Side-chain replacements in a minibinder for an Eggerthellaceae thioesterase

The target is a thioesterase domain-containing protein from Eggerthellaceae, possibly a single domain of it.

Target sequence: MAGKLNPAWVSGALELINDSPYLRALGIEVTELGEGYARGSLSVERVHLNAFGGMHGGMFASLIDNITYWAMYASLPEGMGATTLDVHGDYLRSCTVGDRVSYEGRVVKMGGTIILCECDVVDGRGRILAHGTSKILASKTIQPPEAMYANLRPGYVLPPKFLDA

Starting binder sequence: GNDDYFSFDELDDIIESLLEVFERNGYDDDEEFLGKILADLASDFYDVTPDEFADAVEEYIDDPELLAALKEVIYSAS

All structures and binding effects described here come from computation, not measurement.

The double replacement F8L+E16F is predicted to make the binder hold the target less tightly than does the template, the best design so far and at this point the starting sequence. Both positions lie in the binder's first helix, where Phe8 packs against target Lys109, Gly111 and Ile114, and Glu16 only grazes target Thr113. The variant has no reliably modelled complex. Leucine may cover less surface than the aromatic ring, but either replacement could be responsible.

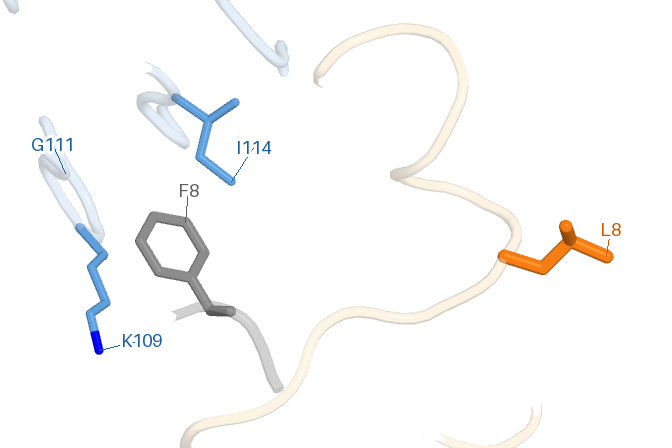
F8L, with the variant laid onto the earlier design's pose near target Lys109, Gly111 and Ile114; in the close-ups the old side chain is gray, the new one orange and target residues blue. In every panel, a dashed line is a polar contact in that particular model; a bond that most other predictions lack is treated as absent in the text.

For the A39T variant, binding to the target probably improves. Ala39, in the binder's second helix, only brushes target Leu85, whereas threonine packs against both Leu85 and Asp86. Its methyl and hydroxyl groups plausibly suit this partly nonpolar, partly charged surface. Binder Asp44 and Phe45 also gain contact with target Leu116, while Phe8 loses contact with Gly111. This variant becomes the template.

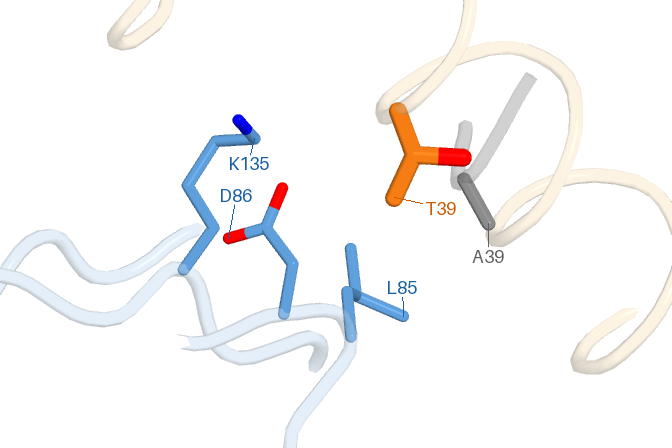
A39T beside target Leu85, Asp86 and Lys135.

D12E+E31I is classed as strongly affinity-reducing in the prediction. Binder Asp12 sits against the target's Gly111–Ile114 turn, hydrogen bonding to the backbone of Gly112, Thr113 and Ile114 and to the Thr113 side chain. Binder Glu31, in the second helix, rests on target Ile142. The variant cannot be placed on the target with confidence. Glutamate keeps the charge at position 12, but its extra methylene may push the carboxylate out of register, although a contribution from E31I cannot be excluded.

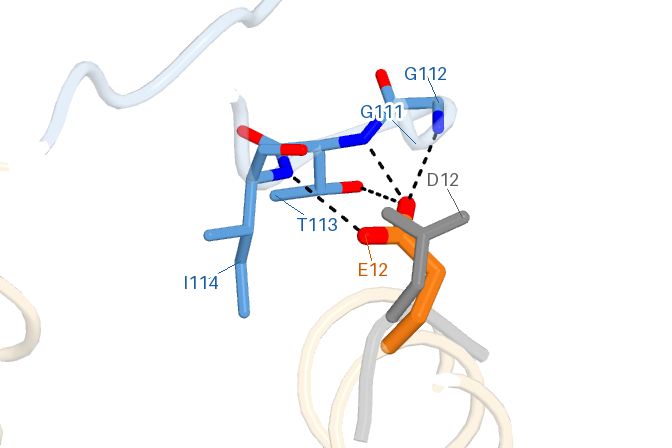
D12E with target Gly111, Gly112, Thr113 and Ile114.

When F8T+T39R is compared with the template, its predicted binding is judged far worse. Binder Phe8 now lies against target Lys109, Met110 and Ile114, and Thr39 against Leu85 and Asp86. No dependable pose emerges for the variant. Threonine offers much less nonpolar surface than phenylalanine, and arginine may be too bulky for position 39 despite the nearby acid; the two effects cannot be separated.

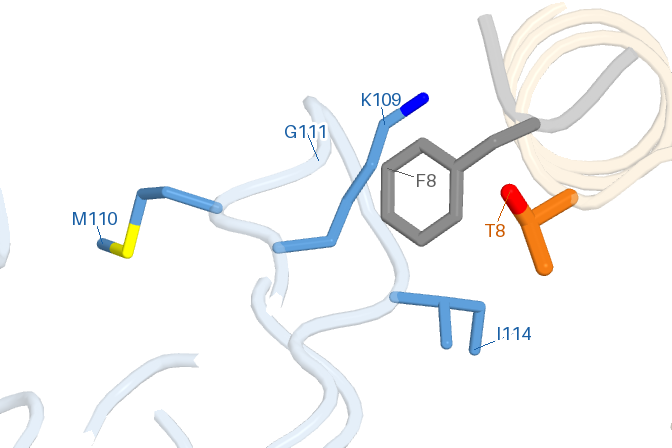
F8T with target Lys109, Met110, Gly111 and Ile114.

The binder bearing D12I falls far short of the template in predicted binding, and its position on the target becomes uncertain. Here Asp12 is replaced alone. Isoleucine has no side-chain atoms that can accept hydrogen bonds from the Gly112–Ile114 backbone or the Thr113 hydroxyl. Together with the glutamate variant, this suggests that the target's turn calls for a short, accurately placed acceptor.

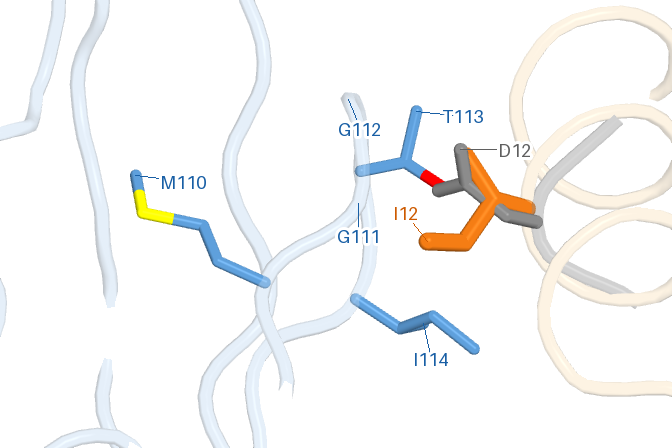
D12I, with the variant laid onto the earlier design's pose near target Met110, Gly111, Gly112, Thr113 and Ile114.

The F8N+D9E variant probably binds much more weakly. In the template these neighbouring binder residues share target Lys109: Phe8 packs against it, and Asp9 forms a salt bridge with it. The variant yields no trustworthy complex. Asparagine puts a polar amide where a ring covered Met110 and Ile114, and glutamate extends the reach of the acid, so either could disturb the fit.

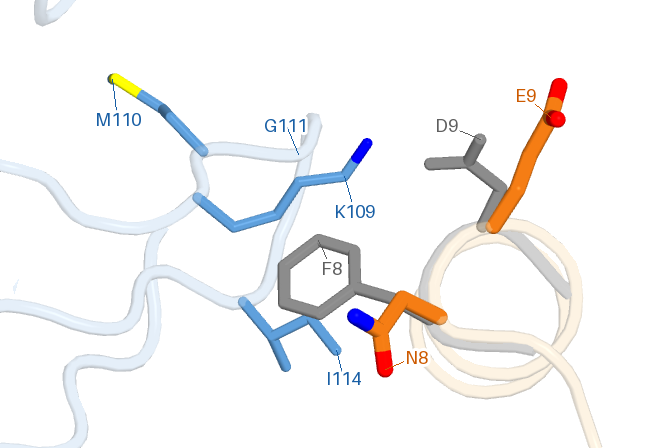
F8N+D9E, with the variant laid onto the earlier design's pose near target Lys109, Met110, Gly111 and Ile114.

Put simply, L19F is expected to make the binder hold the target more tightly. Leu19, in the first helix, barely reaches target Thr113 and Ser139. Phenylalanine packs against both and adds Leu137, apparently filling space that leucine leaves open. The predicted gain comes even though binder Thr39 loses its packing on Leu85 and Asp86, and Phe45 its packing on Leu116. The template now carries A39T and L19F.

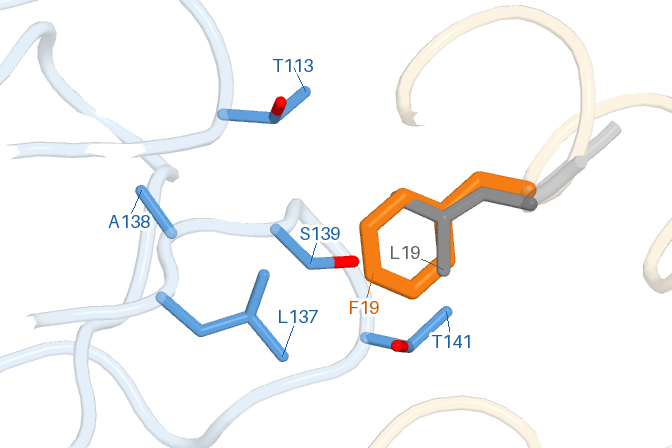
L19F with target Thr113, Leu137, Ala138, Ser139 and Thr141.

With F8I+L11V, binding probably deteriorates sharply. Binder Phe8 and Leu11, a helical turn apart, both pack against target Ile114, and the variant has no well-defined pose. The new residues are still hydrophobic, but they are smaller and branched at the β-carbon, which is less favorable in a helix. Nonpolar character alone thus seems insufficient for this pair of positions.

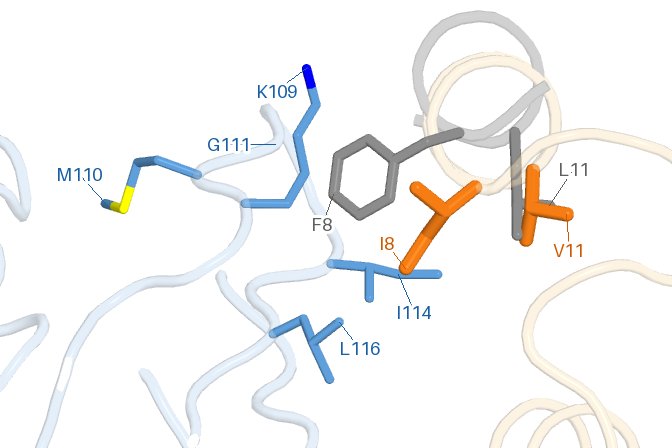
F8I+L11V with target Lys109, Met110, Gly111, Ile114 and Leu116.

E31G+T39A is predicted to be affinity-reducing. Binder position 31 exchanges side-chain packing on target Ile142 for a backbone hydrogen bond to Thr141, and neighbouring Asp30 also bonds to and packs against Thr141. At position 39, light contact with target Leu85, Asp86 and Lys135 shrinks to Leu85 alone. Binder Phe8 shifts from Met110 to Gly111, and Asp44 leaves Leu116. Reversing the earlier A39T gain may explain the result, but the replacements are not tested separately on this template.

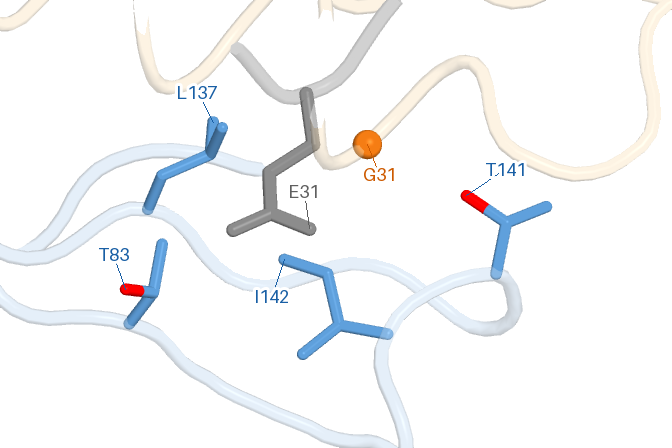
E31G with target Thr83, Leu137, Thr141 and Ile142.

Set against the template, L38V is judged to have far worse predicted binding. Leucine and valine at this second-helix position both pack against target Leu85, while the Phe8–Met110 and Asp44–Leu116 contacts between binder and target disappear. These changes do not readily explain so large an effect. The shorter, β-branched valine may pack less snugly or destabilize the helix.

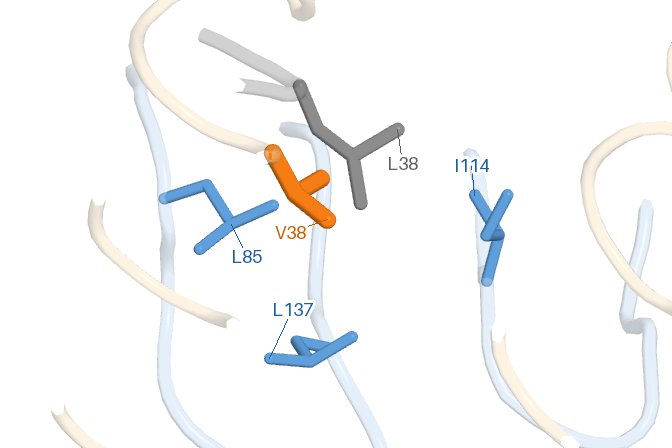
L38V with target Leu85, Ile114 and Leu137.

The binder bearing D9R performs far below the template in the prediction and finds no convincing pose. This single replacement removes the salt bridge from binder Asp9 to target Lys109 and brings a positive charge near the lysine. Exchanging attraction for repulsion is the likely cause.

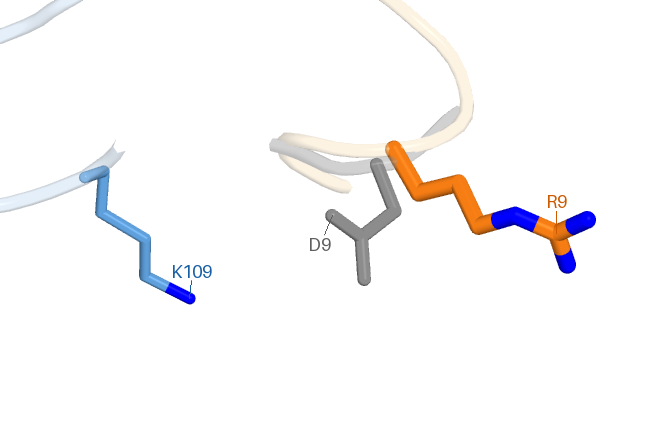
D9R beside target Lys109.

The L11M+E31L variant probably binds much less strongly. Binder Met11 still packs against target Ile114, and Leu31 against Ile142, just as their predecessors do. Only the Phe8–Met110 and Asp44–Leu116 contacts are lost, so the contacts leave the size of the drop largely unexplained. Keeping the same partners evidently does not guarantee an equally good fit.

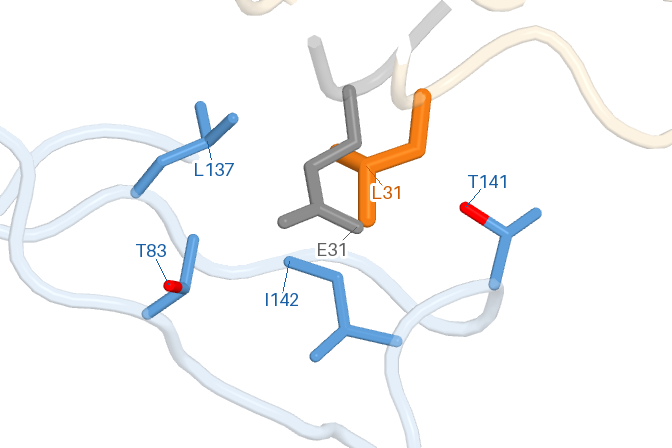
E31L with target Thr83, Leu137, Thr141 and Ile142.

According to the model, E31G+G35A makes the binder grip the target more tightly. Binder Gly31 again trades packing on target Ile142 for a backbone hydrogen bond to Thr141, which Asp30 also engages. Ala35 adds a light touch on target Thr83 to those glycine makes on Leu85 and Leu137. Binder Asp44 gains a salt bridge to target Lys135, and Ala42 loses its backbone bond to that lysine. The Phe8–Met110 and Asp44–Leu116 contacts vanish here too, so their loss need not be harmful.

E31G has now appeared with opposite outcomes on the same template, which shows that the accompanying replacement matters. Alanine at 35 may restore helix stability that glycine at 31 costs, though neither is tested alone. Both replacements join the template.

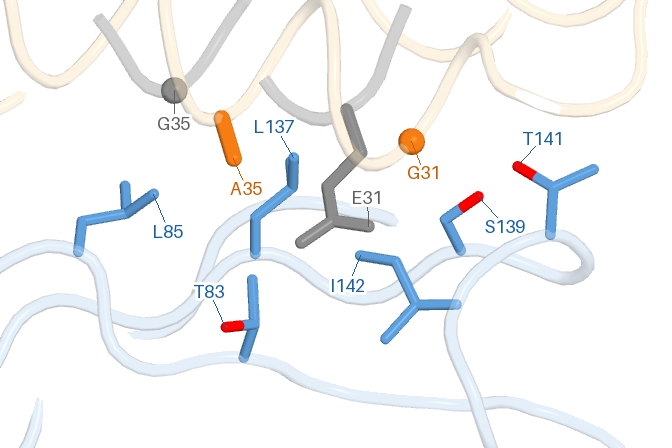
E31G+G35A with target Thr83, Leu85, Leu137, Ser139, Thr141 and Ile142.

For F8R+E32Q, binding probably deteriorates severely. Binder Phe8 packs against target Lys109 and Ile114, while Glu32, in the second helix, only skims Ile142. The variant's placement is unreliable. Arginine beside a lysine and a nonpolar patch is the more obvious suspect, but Phe8 has been changed only in combination, so its importance remains an inference.

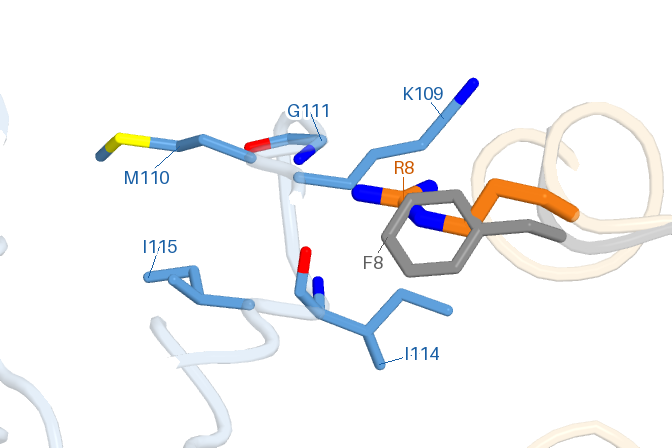
F8R, with the variant laid onto the earlier design's pose near target Lys109, Met110, Gly111, Ile114 and Ile115.

L34M+Y46D is classed as affinity-enhancing in the prediction. Leu34, in the binder's second helix, scarcely meets target Leu137, whereas the longer, flexible methionine packs against it. Binder position 46 lies in a loop and makes no persistent target contact as either tyrosine or aspartate. Phe8 regains Met110, and Asp30 loses its packing on Thr141. Met34 offers the more direct explanation, but an indirect effect of Asp46 is possible. Both are carried into the template.

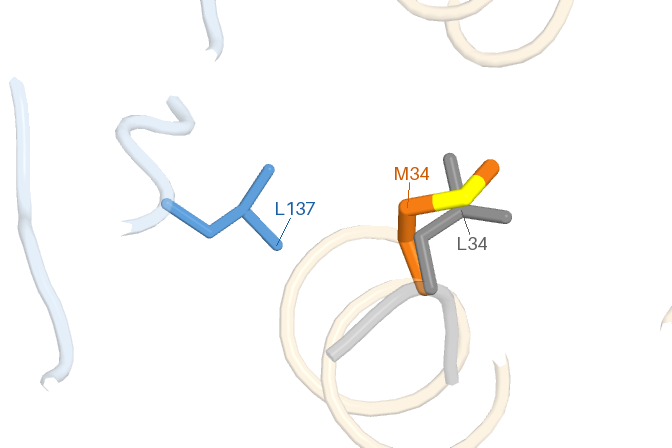
L34M beside target Leu137.

Compared with the template, F45E is judged far worse in predicted binding. Phe45, in a binder loop, packs against target Leu85, Ile114 and Lys135. Glutamate keeps no lasting contact with the target, and the Asp44–Lys135 salt bridge and Phe8–Met110 contact are also lost. The ring probably anchors the loop on a largely nonpolar surface where a carboxylate is unwelcome, despite the lysine.

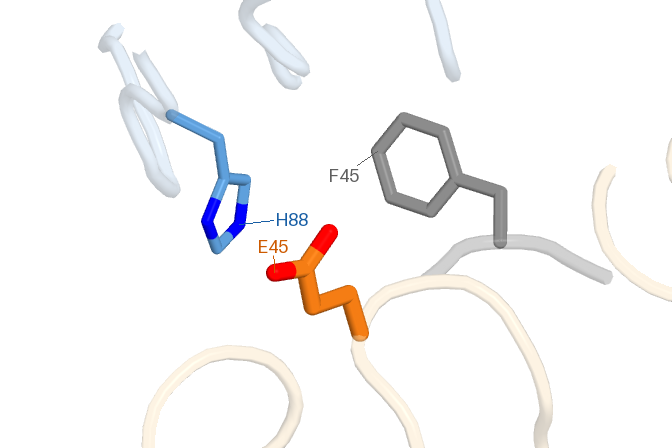
F45E, with the old binder laid onto the new pose and target His88 drawn.

The best design overall combines L19F, E31G, L34M, G35A, A39T and Y46D. It is predicted to bind far better than the starting design, and its interface is modelled with confidence.

Final binder sequence: GNDDYFSFDELDDIIESLFEVFERNGYDDDGEFMAKILTDLASDFDDVTPDEFADAVEEYIDDPELLAALKEVIYSAS

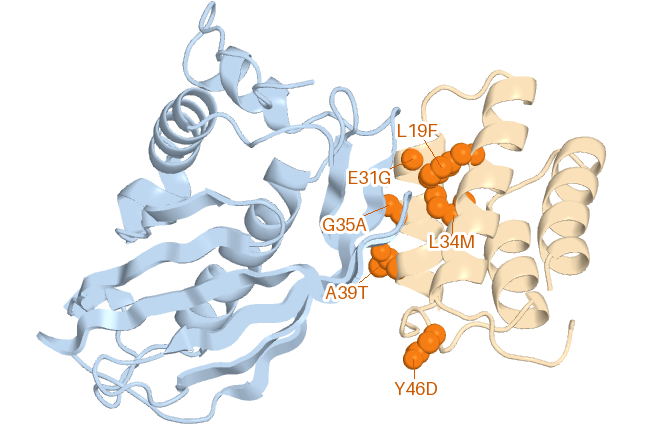
The whole final complex, with the target pale blue, the binder pale orange and side chains that differ from the start as orange spheres.

Against this target, the predictions favor acids at binder positions 9 and 12, with Asp9 pairing with target Lys109 and Asp12 accepting hydrogen bonds from the Gly112–Ile114 backbone and Thr113. They also favor substantial nonpolar side chains: Phe8 and Leu11 over target Ile114, Phe19 and Met34 on Leu137, Leu38 on Leu85, and Phe45 spanning Leu85, Ile114 and Lys135. At the margins, binder Asp30 and the Gly31 backbone bond to target Thr141, and Asp44 pairs with Lys135. Small residues suit this stretch of the second helix, with Gly31 favored in the company of Ala35, and threonine preferred to alanine at 39.

The predictions disfavor a positive charge facing Lys109, a nonpolar residue at position 12, valine at 38 and an acid at 45. With less certainty, because the replacements came in pairs, they also argue against lengthening Asp12, altering Phe8 or Leu11, and placing a large aliphatic side chain at 31.